Target, an ArnR1-like winged helix-turn-helix domain from Thermoprotei: MDKRSNSISIDLNVIFRILDVISDQQPHIVNEITAKAGLSKATAVKYIPLLELLGLVEIRGRKPKRVLITEKGLRIYTEMLKLYGLLGIQVP
Starting binder, a nanobody of 121 residues: QVQLQESGGGLVQAGGSLRLSCAASGRTLSNRPMGWYRQAPGKERELVATILKGDGTVYADSVRGRFTIARDNAKNTVYLQMNSLNPEDTAVYYCNAFARDSESGGIEFYWGQGTQVTVSS

Co-folded model of the target and the binder:
């Protein structure tokens, strides 16, 4: 988003899709995450730094960059699973 | 496409143990989140235990230390070992599995039909 903006538009399903790919708690490279999460490169480039800012992932600066889910990220992912599960029970 | 079949429920005395099984058929669900929920009469369905991608586990506070979730990928089966059962554990236990379409991000949840666990005092 714009660097001077006070607001950020967040698509929670995009966050969920990224966290789902990395939920095995192993390091993943960005291109792998992009492909497995079904995201455009532009979307992944915007969201991965956002997830680091929110404390949901840790980025380790090697060639290539590696993304690892944090303890907070795993807790958030688990809560999202619960929400989607409850929605699935109530919605066909 | 995917069917979940629970087994192992029944009547047990307080302090006893049961082992629930959930066999998945149709498609392999290895490495997908799978777990157990329960619903007692007049109460909301609640999470009991989940096994995540990479075999990390999550438990409800009420069962922590007494219940253990495990997965056997060769048998496409998830287990819930329930020890030190008390009457408040009486419920229908449901197996669940999560899948996601990596292209669309579509989310699918699969539920078994449930197995009754009754703990008598």
């Amino acid at each position: 988003m714009d660097k001077r903006s006070n607001s950020i538009s967040i698509d929670l399903n995009v966050i969920f899709r990224i966290l789902d790919v990395i939920s095995d708690q192993q390091p993943h490279i960005v291109n792998e995450i992009t492909a497995k999460a079904g995201l455009s490169k532009a979307t992944a480039v915007k969201y991965i730094p956002l997830l680091e800012l929110l404390g949901l992932v840790e980025i380790r600066g090697r060639k290539p960059k590696r993304v690892l889910i944090t303890e907070k990220g795993l807790r958030i992912y688990t809560e999202m699973l619960k929400l989607y599960g409850l929605l699935g029970i109530q919605v066909p | 496409q995917v069917q979940l079949q629970e087994s192992g429920g029944g009547l047990v005395q307080a302090g006893g143990s049961l082992r629930l099984s959930c066999a998945a058929s149709g498609r392999t669900l290895s490495n997908r989140p799978m777990g157990w929920y329960r619903q007692a009469p007049g109460k909301e369905r609640e999470l009991v235990a989940t096994i995540l991608k990479g075999d990390g586990t999550v438990y409800a506070d009420s069962v922590r230390g007494r219940f253990t979730i495990a997965r056997d990928n060769a048998k496409n089966t998830v287990y819930l070992q329930m020890n030190s059962l008390n009457p408040e554990d009486t419920a229908v236990y449901y197996c669940n599995a999560f899948a996601r379409d990596s292209e669309s991000g579509g989310i699918e949840f699969y539920w078994g039909q449930g197995t009754q666990v009754t703990v008598s005092s």

The target surface in question combines helical residues, including Phe16, Asp20, Glu71, Leu74, Tyr77, Thr78 and Leu81, with loop residues such as Asp24, Gln25, Gln26 and Gln90. It therefore offers greasy and aromatic patches edged by charge: acidic at Asp20, Asp24 and Glu71, basic at Arg17, Lys36 and Lys82. Binder residues are numbered sequentially along the chain, not by an antibody scheme. All structures and outcomes here are computed, not measured: they are likely but unverified, and whether any design really binds is unknown. Each trial edits the incumbent, the best design so far, which at first is the starting binder.

Trial 1 takes p.Val58Tyr in CDR2 and p.Phe109Thr in CDR3. On the binder, this pair sends predicted binding down versus the incumbent, which stays. Position 58 trades a small greasy side chain for a large ring, while position 109 trades a ring for a small polar group. The model places neither design confidently on the target, so contacts cannot explain the drop.

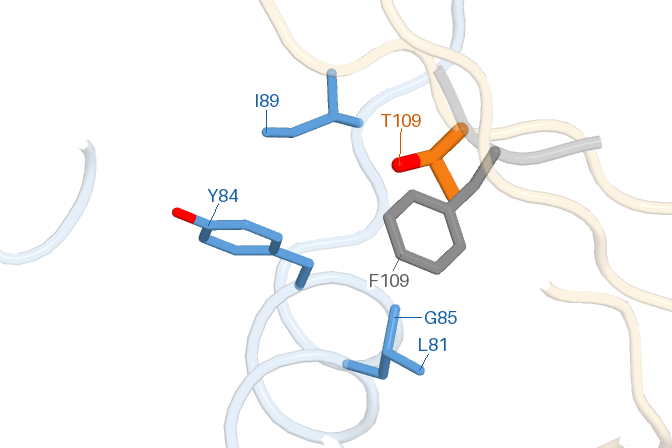
Close-up of p.Phe109Thr, with the old side chain in gray, the new one in orange, and the target's Leu81, Tyr84, Gly85 and Ile89 in blue. Only one of the repeated predictions is pictured each time, with dashes for its possible hydrogen bonds; the text goes by what most predictions agree on, which may be fewer bonds.

Trial 2 takes p.Pro33Asn in CDR1 and p.Arg100Phe in CDR3. The double mutant should bind the target less avidly than the incumbent, so it is dropped. One edit swaps a rigid residue for a polar one; the other removes a positive charge and adds a ring. Again there is no reliable placement before or after, and the cause stays open.

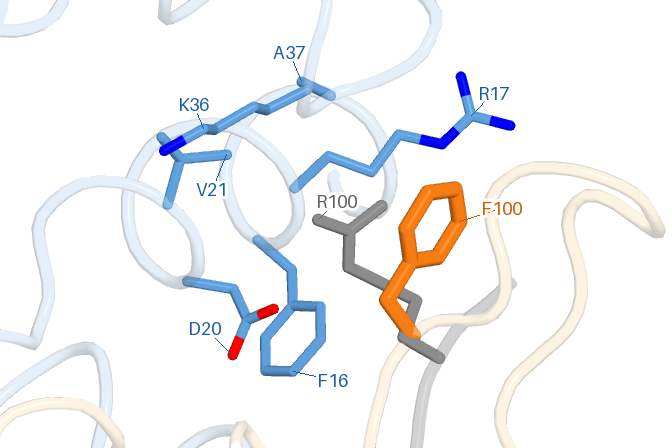
Close-up of p.Arg100Phe near the target's Phe16, Arg17, Asp20, Val21, Lys36 and Ala37.

Trial 3 takes p.Leu52Ile and p.Gly56Tyr, both in CDR2. When introduced into this binder, they are predicted to improve binding, and the variant becomes the incumbent. The interface can now be read: Ile52 rests against the target's Tyr77, and Tyr56 covers Leu74 and Thr78. Glycine has no side chain to offer there, so the new tyrosine ring probably helps, though the pair was not separated.

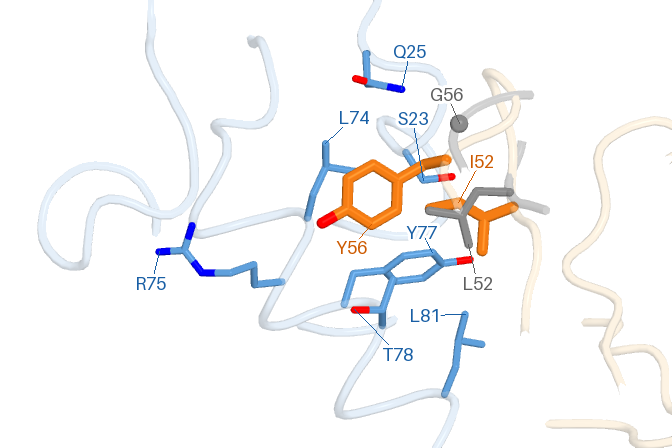
Close-up of p.Leu52Ile and p.Gly56Tyr beside the target's Leu74, Tyr77 and Thr78.

Trial 4 takes p.Gly54Tyr and p.Tyr56Asn, again in CDR2. Introducing them into the binder lowers its predicted affinity for the target, and the incumbent stays. Gly54 had no lasting contact to lose, but Tyr56 had its packing on Leu74 and Thr78. The variant loses its confident placement. Asparagine is smaller and polar, so it probably covers that greasy patch poorly.

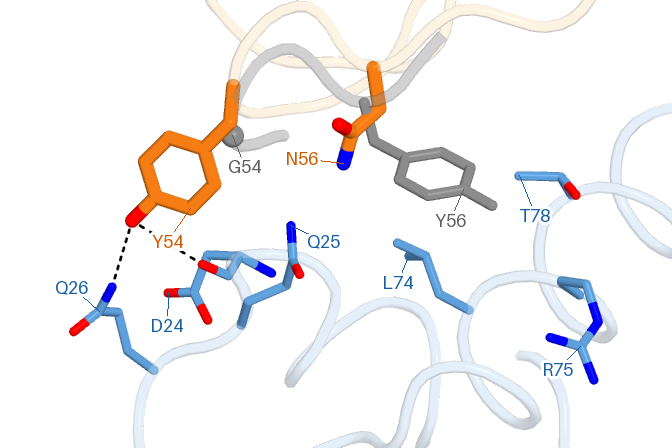
Close-up of p.Gly54Tyr and p.Tyr56Asn, with the target's Asp24, Gln25, Gln26, Leu74 and Thr78.

Trial 5 takes p.Ile52Tyr and p.Val58Ser in CDR2. On the binder, predicted binding is far down versus the incumbent, which is kept. Before the edits, Ile52 touches the target's Tyr77 and Val58 touches Thr78; afterwards the model finds no dependable pose. Serine, smaller and more polar than valine, may simply offer less to pack, but the two edits cannot be told apart.

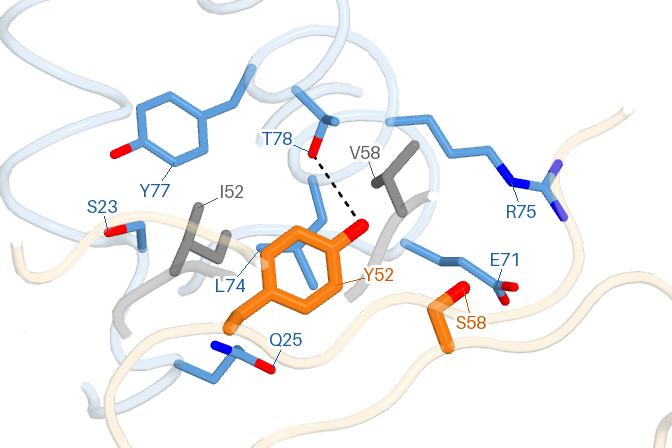
Close-up of p.Ile52Tyr and p.Val58Ser around the target's Glu71, Leu74, Tyr77 and Thr78.

Trial 6 takes p.Tyr56Arg in CDR2 and p.Ser102Gly in CDR3. The double mutant should bind less avidly than the incumbent and is set aside. Ser102 makes no lasting contact with the target, whereas Tyr56 packs on Leu74 and Thr78. With arginine there, confidence in the pose disappears. A charged chain is probably a poorer match than a ring for this patch.

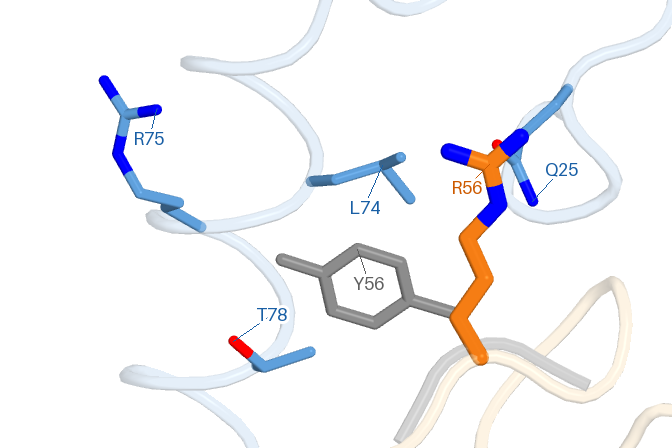
Close-up of p.Tyr56Arg, laid onto the earlier design's pose, near the target's Gln25, Leu74, Arg75 and Thr78.

Trial 7 takes p.Arg32Tyr in CDR1 and p.Gly54Arg in CDR2. When introduced into this binder, the pair is predicted to improve binding, and both edits carry forward. There is a cost: Arg32 gives up a salt bridge with the target's Asp20, and Tyr32 finds no steady partner. In return, Arg54 packs against Asp24 and Gln26, and Tyr56 gains a hydrogen bond to Glu71. Arginine's positive charge plausibly suits the ground near acidic Asp24.

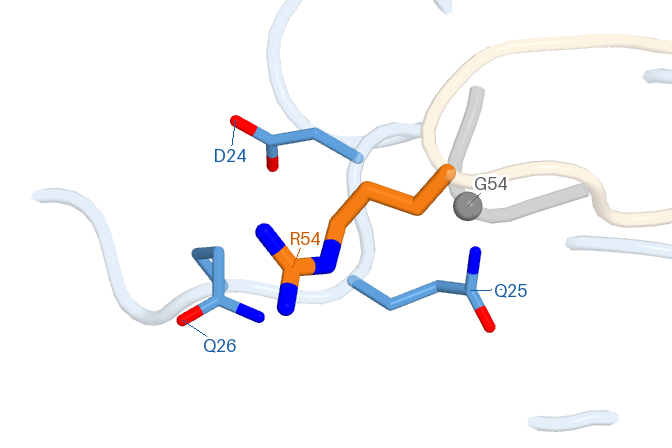
Close-up of p.Gly54Arg beside the target's Asp24, Gln25 and Gln26.

Trial 8 takes p.Tyr56Trp in CDR2 and p.Ser104Arg in CDR3. Introducing them into the binder sharply decreases its predicted affinity, and the incumbent stays. Tyr56 had been hydrogen bonding to Glu71 and packing on Leu74 and Thr78; Ser104 only grazed the target's Arg17. No trustworthy pose remains. One possible reason is that Arg104 brings positive charge toward Arg17, but the tryptophan may be equally to blame.

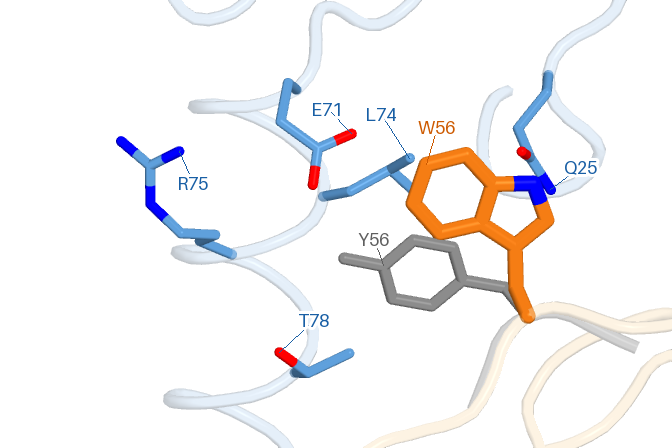
Close-up of p.Tyr56Trp, laid onto the earlier design's pose, with the target's Glu71, Leu74, Arg75 and Thr78.

Trial 9 takes p.Tyr32Arg in CDR1 and p.Lys53Pro in CDR2. On the binder, predicted binding is up versus the incumbent, and this variant replaces it. Arg32 regains the salt bridge with the target's Asp20, and that pairing of opposite charges probably helps. Lys53 had hydrogen bonded through its side chain to Asp20's backbone and through its own backbone to Gln25, while packing on Ser23 and Asp24; Pro53 keeps only the Asp24 packing. Elsewhere, Tyr37 now meets Gly85 and Ile107 meets Asp20, while Tyr56 loses its hydrogen bond to Glu71.

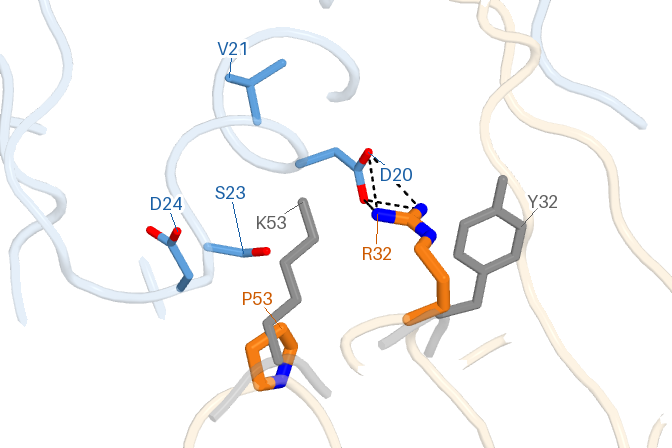
Close-up of p.Tyr32Arg and p.Lys53Pro with the target's Asp20, Val21, Ser23 and Asp24.

Trial 10 takes p.Phe98Leu and p.Ile107Leu in CDR3. The double mutant should bind more avidly than the incumbent, and it takes over. Leu98 keeps the contacts with the target's Phe16 and Leu81 but drops Tyr84. Leu107 preserves everything Ile107 had: packing on Phe16 and Asp20, and a backbone-to-backbone hydrogen bond with Val91. Nearby, Pro33 gains Tyr77 and Phe109 gains Leu81, yet Arg100 loses a salt bridge with Asp20. This mixed balance does not clearly explain the gain.

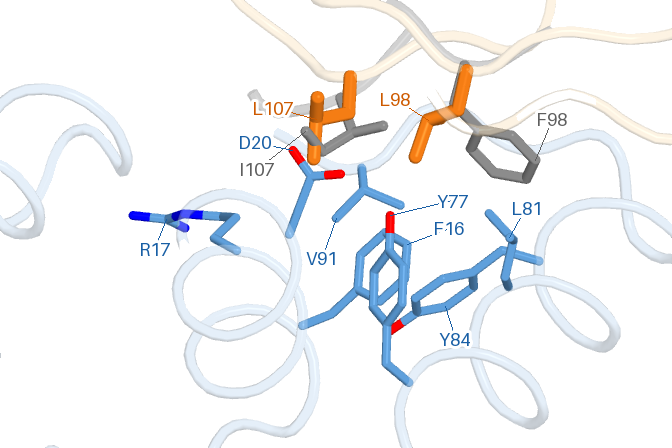
Close-up of p.Phe98Leu and p.Ile107Leu among the target's Phe16, Asp20, Leu81, Tyr84 and Val91.

Trial 11 takes p.Leu98Ile and p.Leu107Trp, at the same two positions. When introduced into this binder, they are predicted to impair binding, so the incumbent stays. The contacts suggest otherwise: Ile98 still packs on Phe16 and Leu81, and Trp107 keeps its earlier partners while adding Arg17, Ala37 and a hydrogen bond to Asp20. The contact list does not account for the drop; tryptophan's bulk may carry a cost it does not show.

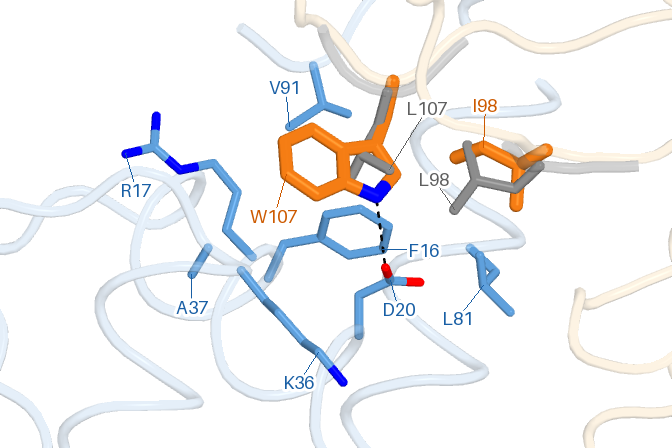
Close-up of p.Leu98Ile and p.Leu107Trp near the target's Phe16, Arg17, Asp20, Ala37 and Leu81.

Trial 12 takes p.Ile52Val and p.Arg54Phe in CDR2. Introducing them into the binder greatly lowers its predicted affinity, and neither is kept. Ile52 had packed on the target's Tyr77, and Arg54 on Gln25 and Gln26; the variant has no confident pose. Phenylalanine removes a positive charge near acidic Asp24, a plausible cost, though the slimmer valine could also contribute.

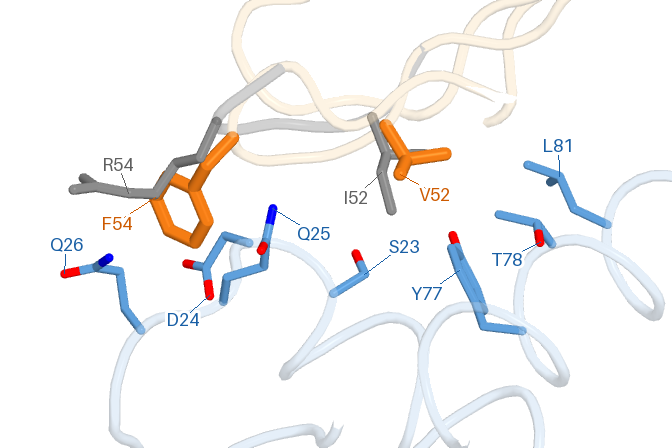
Close-up of p.Ile52Val and p.Arg54Phe, laid onto the earlier design's pose, with the target's Asp24, Gln25, Gln26 and Tyr77.

Trial 13 takes p.Ile52Thr in CDR2 and p.Leu107Val in CDR3. On the binder, predicted binding falls far below the incumbent, which stays. Thr52 still touches the target's Tyr77, but Val107 holds only Phe16, losing Asp20 and the backbone hydrogen bond with Val91. Valine's shorter side chain probably reaches less. The whole pose also shifts: Arg100 gains a salt bridge with Asp20, while Pro33 loses Tyr77 and Phe109 loses Leu81.

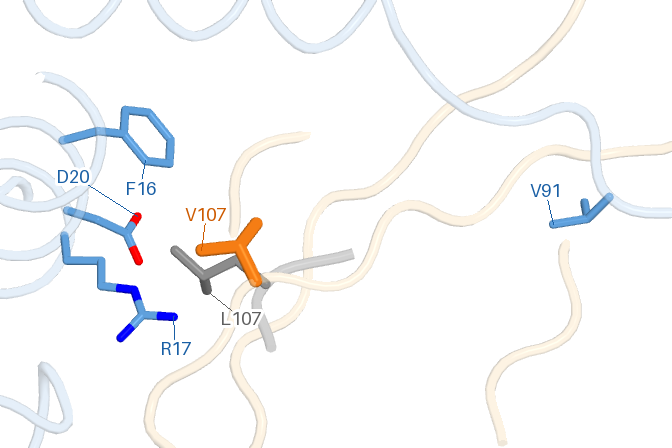
Close-up of p.Leu107Val beside the target's Phe16, Arg17, Asp20 and Val91.

Trial 14 takes p.Tyr56Glu in CDR2, alone. The mutant should bind the target far less avidly than the incumbent, and it is rejected. Tyr56 had hydrogen bonded to Glu71 and packed on Leu74 and Thr78, and the model can no longer place the binder with confidence. Glutamate likely brings negative charge toward the target's own Glu71, where like charges repel. With no partner edit, the predicted loss belongs to this change.

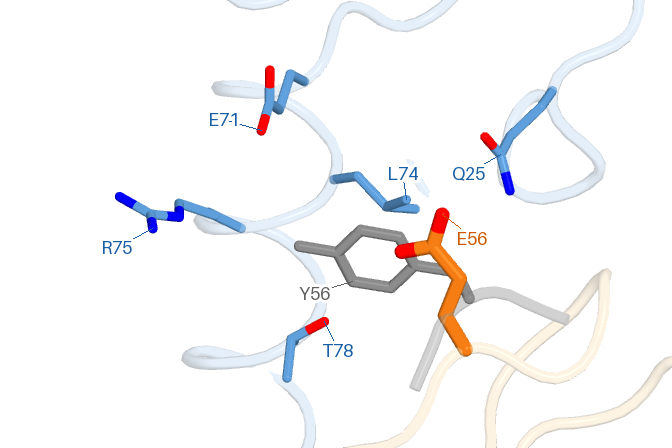
Close-up of p.Tyr56Glu with the target's Glu71, Leu74, Arg75 and Thr78.

Trial 15 takes p.Arg32Phe in CDR1 and p.Glu108Gln in CDR3. When introduced into this binder, they are predicted to impair binding severely, so the incumbent stays. Arg32 had its salt bridge with the target's Asp20, and Glu108 a hydrogen bond to Gln90; neither survives in a reliable pose. Phenylalanine cannot pair with Asp20's charge, which probably matters, although the equally uncharged Tyr32 was tolerated earlier alongside p.Gly54Arg.

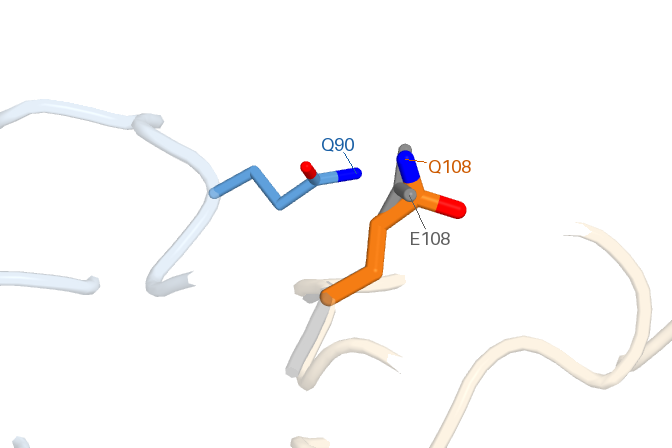
Close-up of p.Glu108Gln, laid onto the earlier design's pose, beside the target's Gln90.

Trial 16 takes p.Tyr56Arg and p.Val58Asp in CDR2. Introducing them into the binder decreases its predicted affinity, and the incumbent remains. The new contacts look attractive: Arg56 forms a salt bridge with the target's Glu71, and Asp58 forms one with Lys82. But Arg56 keeps Leu74 and loses Thr78, as does residue 58, and Asp58 sits close to the like-charged Glu79. That repulsion may offset part of the gain.

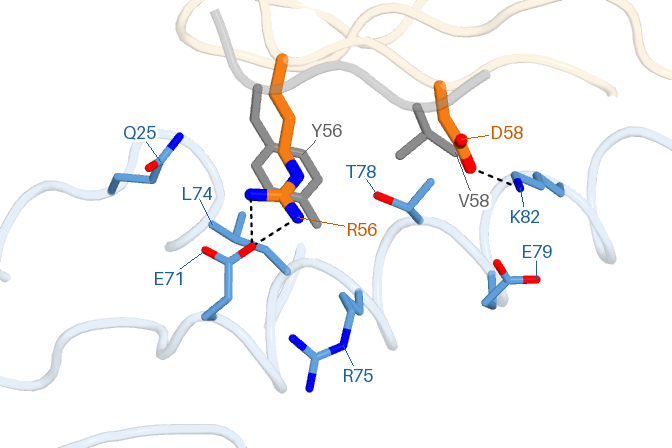
Close-up of p.Tyr56Arg and p.Val58Asp around the target's Glu71, Leu74, Thr78, Glu79 and Lys82.

Trial 17 takes p.Arg32Asn in CDR1 and p.Ile52Gln in CDR2. On the binder, predicted binding is far down versus the incumbent, which holds. The salt bridge from Arg32 to the target's Asp20 and the packing of Ile52 on Tyr77 both vanish with the confident pose. Asparagine carries no charge to answer Asp20, a likely part of the loss, but polar glutamine at 52 is not cleared.

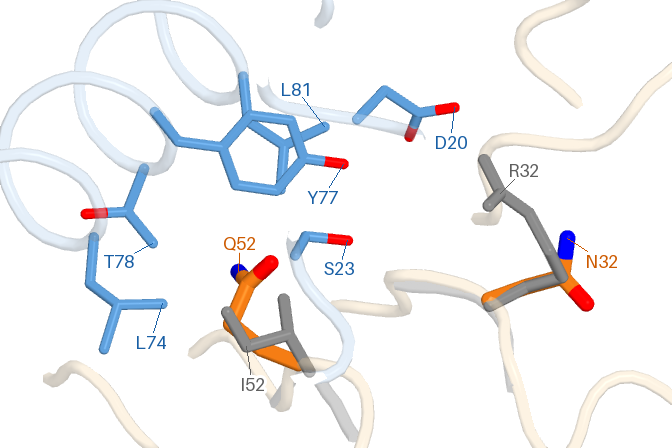
Close-up of p.Arg32Asn and p.Ile52Gln, laid onto the earlier design's pose, near the target's Asp20, Tyr77 and Thr78.

Trial 18 takes p.Ala99Val in CDR3, alone. The mutant should bind the target more avidly than the incumbent, and it becomes the new one. Residue 99 has no steady contact with the target before or after, so any benefit is indirect. Next to it, Arg100 regains its salt bridge with Asp20 and packs on Val21, though it also sits near the like-charged Lys36. Valine's extra bulk may favor a better loop shape.

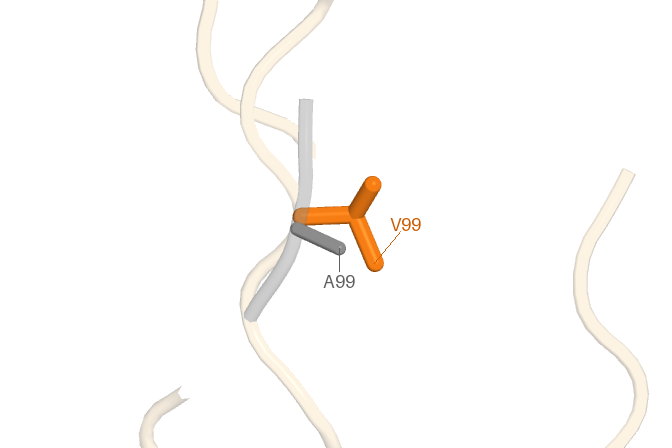
Close-up of p.Ala99Val, with no target residue close enough to be drawn.

That last variant is the overall best, predicted to bind far better than the starting binder, with a confidently modelled interface.

Final design: QVQLQESGGGLVQAGGSLRLSCAASGRTLSNRPMGWYRQAPGKERELVATIIPRDYTVYADSVRGRFTIARDNAKNTVYLQMNSLNPEDTAVYYCNALVRDSESGGLEFYWGQGTQVTVSS

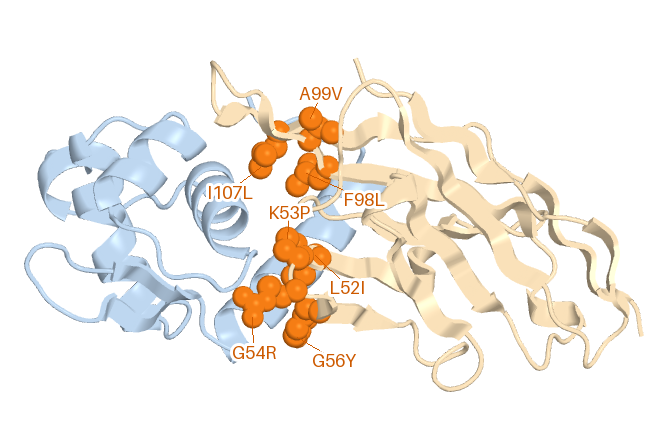
The whole final complex, with the target in pale blue, the binder in pale orange, and the side chains that differ from the start as orange spheres.

What does this target want from a binder? In CDR2, the predictions favor tyrosine at 56, where it packs on the target's Leu74 and Thr78 and hydrogen bonds to Glu71. Asparagine, arginine, tryptophan and glutamate all fare worse there, though only glutamate was tried alone. Even a salt bridge to Glu71 does not rescue arginine. Isoleucine at 52, against Tyr77, is the safest choice seen: tyrosine, valine, threonine and glutamine all appear in strongly losing pairs. Valine at 58 suits Thr78, and its tyrosine, serine and aspartate replacements all sit in losing pairs. Arginine at 54 fits the loop with Asp24 and Gln25 better than the aromatics tried, again with paired edits clouding the verdict.

Positive charge facing Asp20 is the other theme. Arginine at 32 and at 100 both reach it in the final model, but the tolerated Tyr32 warns against calling the first indispensable. In CDR3, leucines at 98 and 107 suit the patch around Phe16, with Leu81 beside the first. Valine or tryptophan at 107 appears only in losing pairs, so neither trimming nor bulking up looks promising. Phe109, lying on Leu81, Tyr84 and Gly85, is worth keeping.

Above all, the predictions favor avoiding negative charge near Glu71 and Glu79, and distrusting contact counts alone: some variants gain contacts and still rank lower, while a residue that never touches the target can help.